The target was a NUDIX domain-containing protein from Halosegnis, and the sequence used may represent just one domain of it. The binding site was a surface made largely of strands and loops, addressed by a helical minibinder of 91 residues.

Target sequence: MTEPAFDEILPAVAGIVPTTDDRLLFVHNEVFDAWTLPMAAVEPGESLETALQHEVETASGLTADPVELTGVYSNPNVQAVQYELGELVHYVTTCYRCLPVDAPASLDAYPDAELFPIANHPYLGYMQRWLDDGLAAE

Starting binder sequence: MTVREYLRFFNDVVDRIAEEVKDARLRALIMQELWKAQFSPPKGVDDEKAREKAKEAGRAGLEALEEYKDEVSDEDVETVRRILNEELNVQ

All structures and effects on binding described here were computed rather than measured. Each trial introduced mutations into the best design so far, called the reference, and was compared with it. The starting binder was the first reference.

## Trial 1: R27L

The R27L variant was predicted to engage the target less strongly than the reference did. R27, in helix 2 of the binder, had packed against and hydrogen-bonded to N77 in a target loop. The variant could not be placed reliably on the target, but a leucine side chain cannot form such a bond, which may explain the loss.

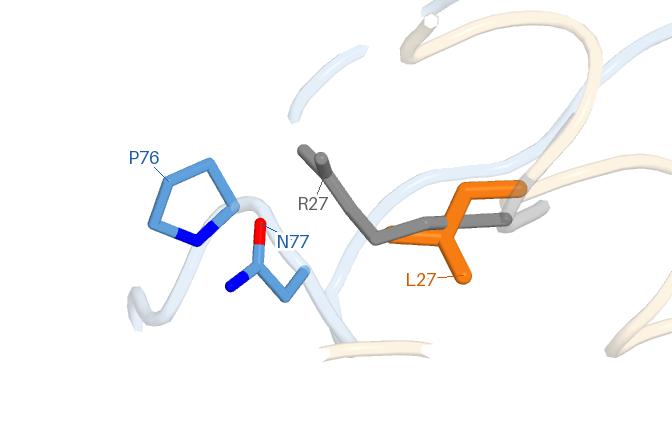
R27L near target P76 and N77, with the old side chain gray, the new one orange and target residues blue. These views use one predicted model apiece and draw its polar contacts as dashes; the text goes by what most predictions agree on, which may be fewer bonds.

## Trial 2: A28M/K36A

A28M/K36A seemed to leave predicted affinity intact. In helix 2, A28 had rested on target A80, and methionine reached L88 as well. K36 had only grazed target V31, F32 and D33, and alanine made no lasting contact. Binder M31 gained packing on target V78, while binder A24 lost target F6. These changes may have offset one another, and the reference was retained.

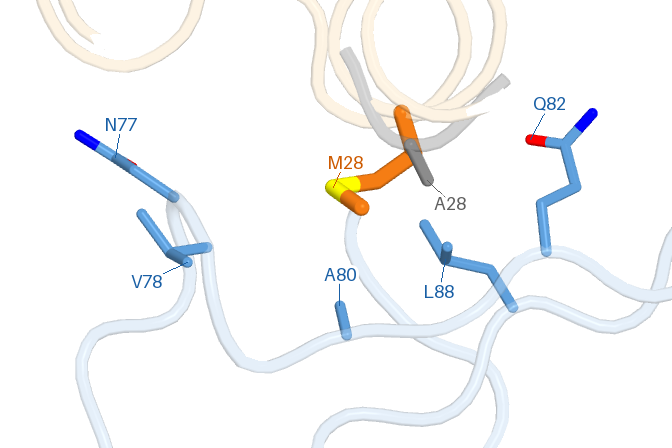
A28M with target V78, A80, Q82 and L88.

## Trial 3: A28G/M31F

Set against the reference, A28G/M31F was a much weaker binder in the prediction, with no dependable binding geometry. Glycine removed the methyl group that lay on target A80 and tends to destabilize helices. Phenylalanine placed a rigid ring where M31 had brushed target N77. Either helix 2 mutation could have been responsible.

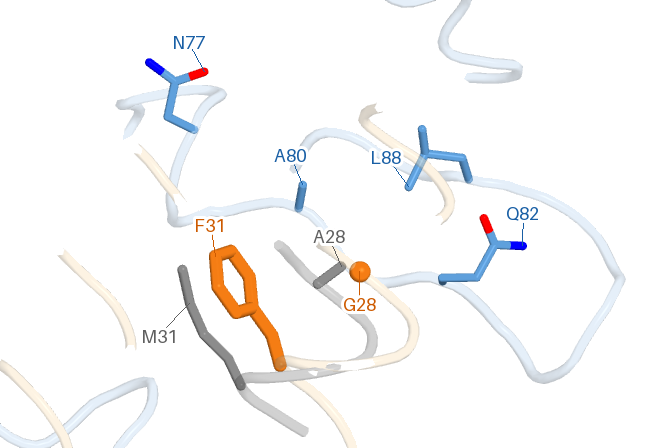
A28G/M31F with target N77, A80, Q82 and L88.

## Trial 4: K36H

The K36H variant was expected to engage the target about as strongly as the reference did. Histidine packed on target F32 and D33, which lysine had scarcely reached, but binder Q32 lost its packing on target Q82. The added contact brought no net benefit, and the mutation was not kept.

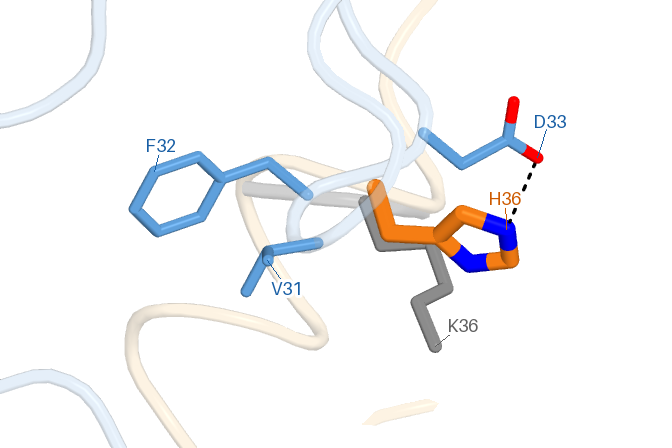
K36H beside target V31, F32 and D33.

## Trial 5: R4K/A18H

R4K/A18H sharply diminished predicted affinity. Both positions lie in helix 1, where R4 had hydrogen-bonded to target H121, and A18 had packed on target N77 and bonded to it through its own backbone. The variant's placement was uncertain. Lysine's shorter reach or histidine's bulk might have been at fault, but the pair did not distinguish them.

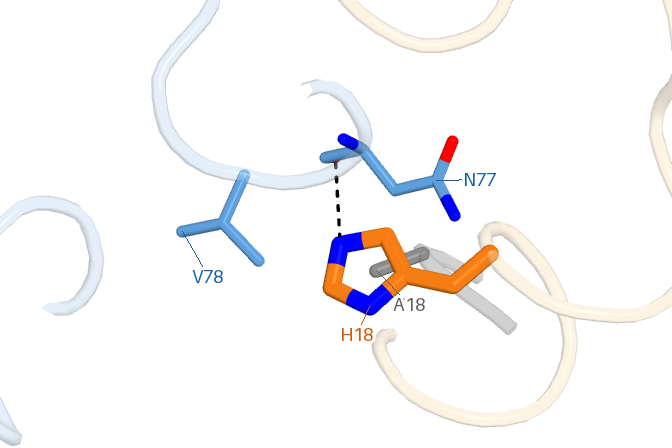
A18H beside target N77 and V78.

## Trial 6: A18L

Compared with the reference, A18L was a weaker binder by computation, and it had no well-defined pose. Alanine had allowed the binder's backbone to approach target N77 closely, and leucine may have fitted poorly into that space.

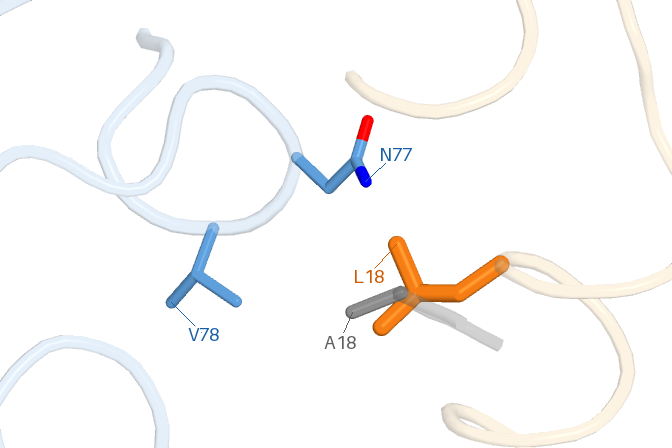
A18L with target N77 and V78.

## Trial 7: N11M/A18L

The N11M/A18L variant was modelled as engaging the target less strongly than the reference did. N11, in helix 1, had lightly touched target G125 and Y126, whereas methionine found no stable partner. L18 packed on target N77 and V78 but lacked the backbone hydrogen bond, and binder A24 lost target F6. Since A18L had also fared worse alone, N11M evidently did not rescue it.

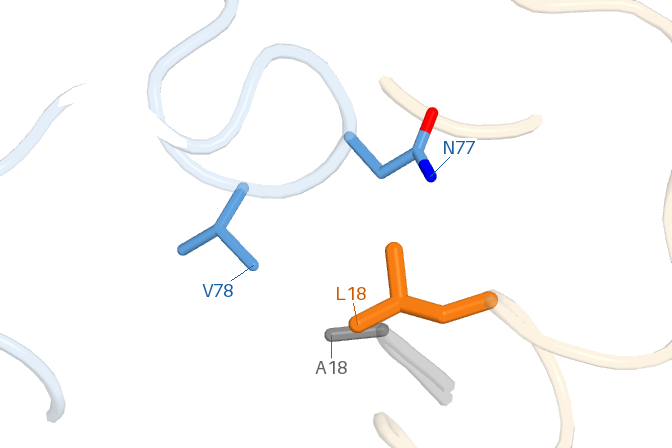
The A18L mutation of this pair, next to target N77 and V78.

## Trial 8: R27P

R27P appeared to reduce computed affinity greatly, leaving no trustworthy model of the complex. Proline removed the side chain that bonded to target N77. It also lacks the amide hydrogen used in helical hydrogen bonding, so it may have distorted helix 2.

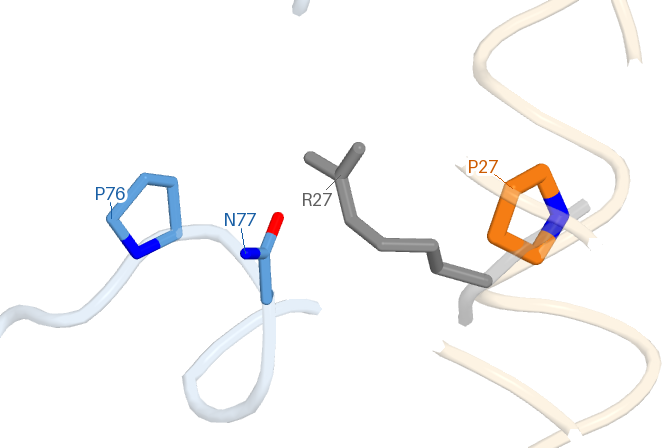
R27P near target P76 and N77.

## Trial 9: R27T/W35Y

Relative to the reference, R27T/W35Y was predicted to be a far weaker binder, and its orientation was unresolved. W35, in helix 2, had spread its indole ring across target F32, L124, G125, Y126 and M127. Tyrosine offers less surface to that largely nonpolar patch, while threonine was probably too short to replace R27 at target N77. Their separate costs remained unknown.

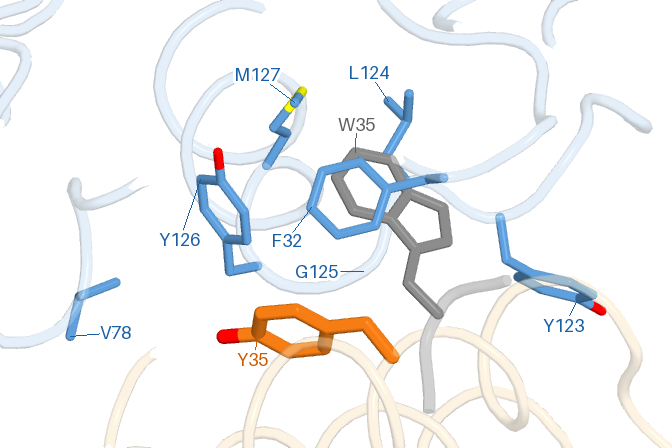
W35Y among target F32, V78 and residues Y123 to M127.

## Trial 10: Q32Y

The Q32Y variant engaged the target less strongly in the prediction than the reference did. Q32, in helix 2, had packed on target F32, V81 and Q82 and hydrogen-bonded to the Q82 backbone. Tyrosine retained F32 and bonded to the backbone of target V31 instead, giving up V81 and Q82. A flexible amide apparently suited this strand better than an aromatic ring.

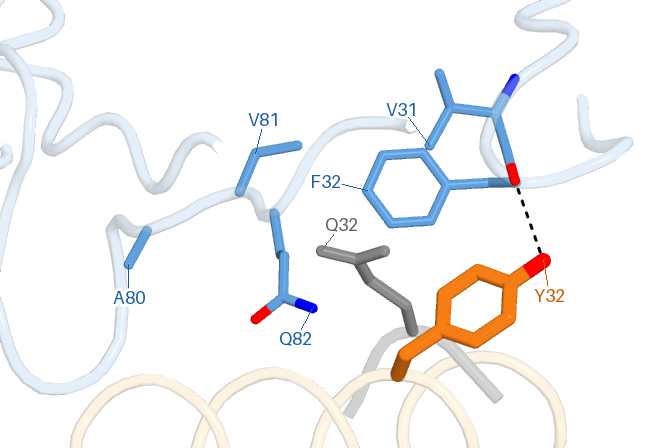
Q32Y with target V31, F32, V81 and Q82.

## Trial 11: R8Y/R27H

R8Y/R27H lowered expected affinity substantially, and no convincing pose emerged. R8, in helix 1, had made no regular target contact. Histidine can hydrogen-bond, but may have lacked the reach of R27 toward target N77. This reading agreed with the earlier substitutions at position 27, although R8Y could also have contributed.

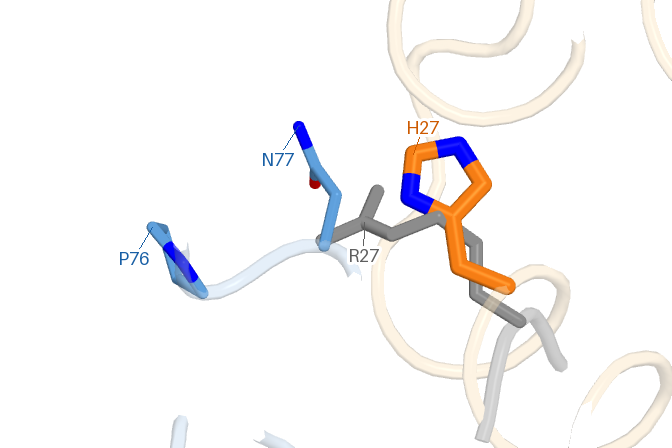
R27H near target P76 and N77.

## Trial 12: R4S/R27T

Set against the reference, R4S/R27T was computed to be a much weaker binder. Short hydroxyl side chains replaced the arginines that had bonded to target H121 and N77, and the variant could not be positioned with confidence. Loss of reach was a plausible cause, but neither mutation was tested alone.

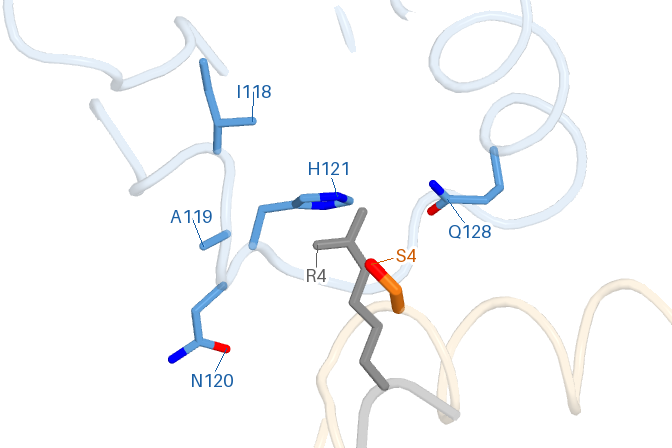
R4S near target H121 and Q128, with the variant laid onto the earlier design's pose.

## Trial 13: A18I

The A18I variant was predicted to engage the target about as well as the reference did. Isoleucine exchanged alanine's packing and backbone bond with target N77 for packing on V78, and binder K36 gained contact with target F32. Thus neither small size nor that bond seemed essential at position 18, and the contacts did not explain why isoleucine was tolerated when leucine was not. The reference remained unchanged.

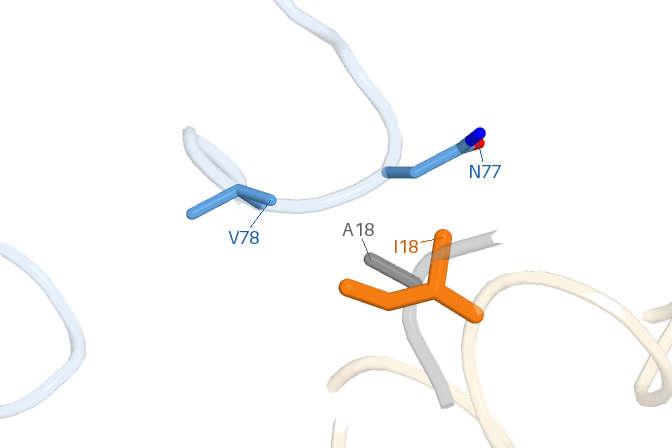
A18I beside target N77 and V78.

## Trial 14: A24P

A24P seemed to enhance predicted affinity. Alanine had packed on target F6, and proline added L88. Binder R27 gained a hydrogen bond to the target N77 backbone, although binder Q32 lost packing on target Q82. Position 24 lies at the start of helix 2, where proline is readily accommodated, so its ring may have added nonpolar contact while steadying the backbone. This variant became the reference.

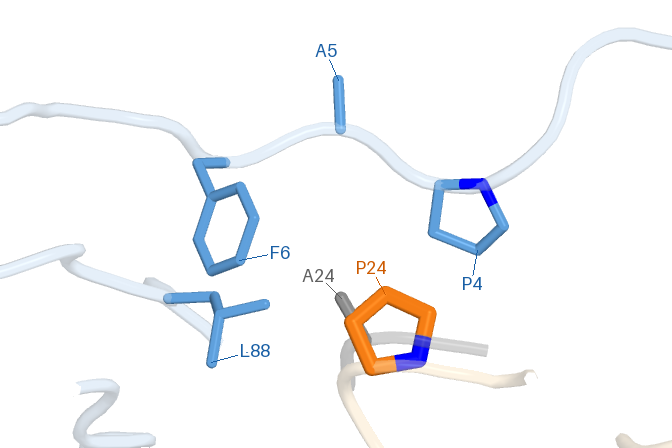
A24P with target P4, A5, F6 and L88.

## Trial 15: M31Q

Compared with the new reference, M31Q was a weaker binder in the model. Methionine had only skimmed target N77, whereas glutamine hydrogen-bonded to its backbone. Binder R27 lost its own bond to that backbone, while binder P24 gained packing on target A5. Glutamine may simply have competed with R27 for the same partner, and it was not kept.

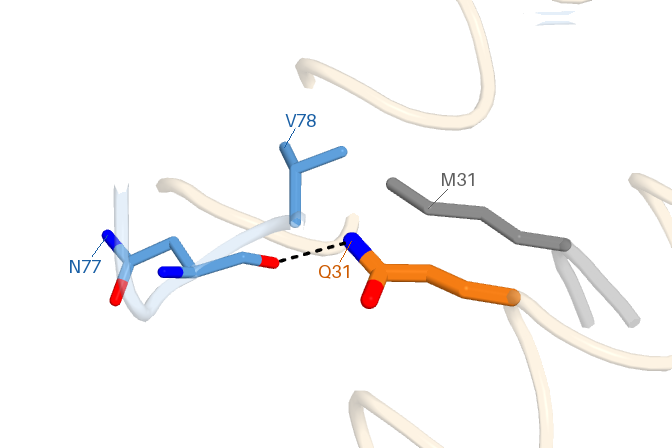
M31Q beside target N77 and V78.

## Trial 16: F39R

The F39R variant was expected to engage the target more strongly than the reference did. F39, in helix 2, had packed on target A34 and W35. Arginine kept A34 and added packing, a salt bridge and a backbone hydrogen bond with target D33. The binder's own W35 gained target V78 and lost A34, binder F10 lost target Y123, and binder R27 lost its bond to the N77 backbone. Pairing with the acidic D33 probably outweighed these losses, and F39R was carried forward.

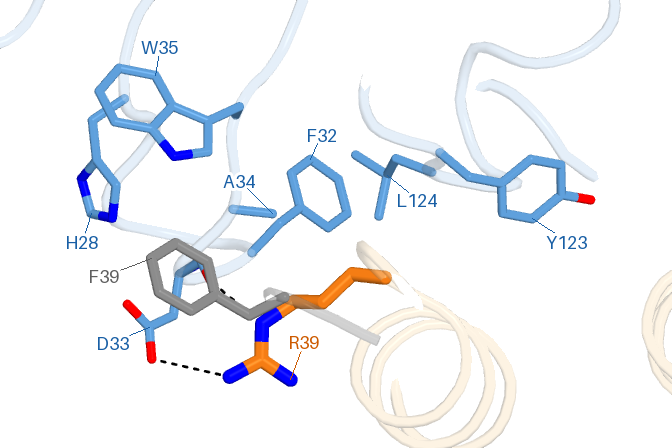
F39R with target F32, D33, A34 and W35.

## Trial 17: L7Y/N11D

L7Y/N11D appeared to raise computed affinity. Both helix 1 positions faced target Y123. Tyrosine preserved the packing of L7, while aspartate kept the hydrogen bond that N11 made in this reference and added packing. Elsewhere, binder R25 gained contact with target Q82, binder W35 with L124, and binder Q38 bonded to the G125 backbone. An aromatic ring and a charged acceptor may together have complemented Y123, though neither could be credited alone. Both entered the reference.

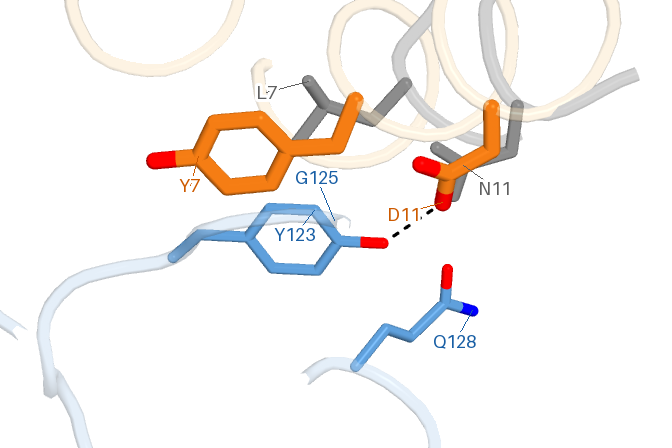
L7Y/N11D with target Y123, G125 and Q128.

## Trial 18: K36R/E67D

Set against the reference, K36R/E67D was predicted to be a stronger binder. K36 had packed on target F32, but arginine made no persistent contact, and position 67 in helix 3 had none before or after. Binder R39 also lost its packing on target D33. The contacts therefore did not explain the gain. Both mutations were retained.

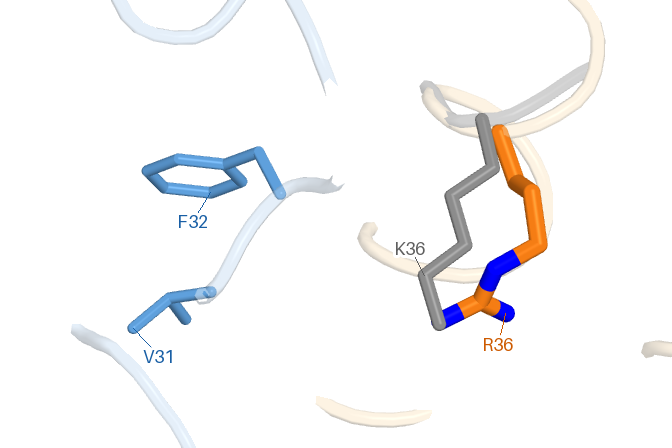
K36R near target V31 and F32.

## The final design

The best design overall carried L7Y/N11D/A24P/K36R/F39R/E67D. It was predicted to bind far better than the starting design, with a confidently modelled interface.

Final binder sequence: MTVREYYRFFDDVVDRIAEEVKDPRLRALIMQELWRAQRSPPKGVDDEKAREKAKEAGRAGLEALEDYKDEVSDEDVETVRRILNEELNVQ

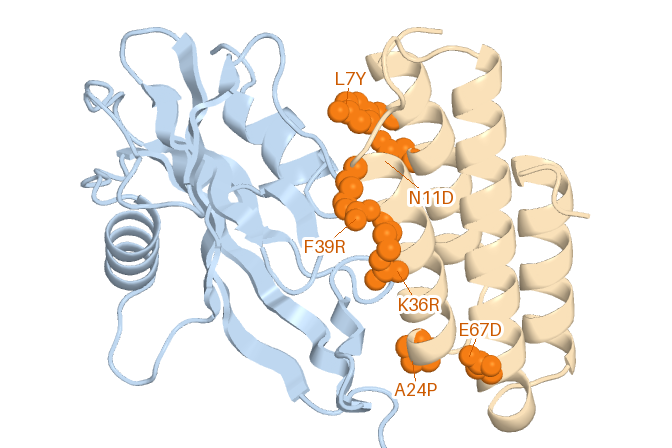
The final complex, with the target pale blue, the binder pale orange and side chains that differ from the start as orange spheres.

## What this target wants from a binder

The predictions favored an interface carried mainly by binder helix 2. At its start, proline at position 24 packed on target A5, F6 and L88, while R25 formed a salt bridge with target D7 and hydrogen bonds with Q82 and the G86 backbone. Position 27 favored a long hydrogen-bond donor for target N77, since every variant lacking that arginine fared worse. Further along, L29 and M31 supplied nonpolar packing on target Q82 and V78, and the amide of Q32 bonded to the Q82 backbone. W35 covered target F32, V78 and L124 to Y126, Q38 bonded to the G125 backbone, and a positive charge at position 39 complemented target D33.

In helix 1, the predictions favored Y7 and D11 as a pair against target Y123, with D11 also bonding to Q128. Alanine or isoleucine suited position 18, beside target N77 and V78. Position 36 tolerated several side chains and seemed to need no direct contact.

The predictions argued against replacing R27 and against leucine at position 18, glutamine at 31 or tyrosine at 32. Changes to R4 or W35, along with R8Y, A18H, A28G and M31F, warranted caution, although each was tested only in combination. Added contacts did not in themselves raise predicted affinity, particularly when they displaced existing ones.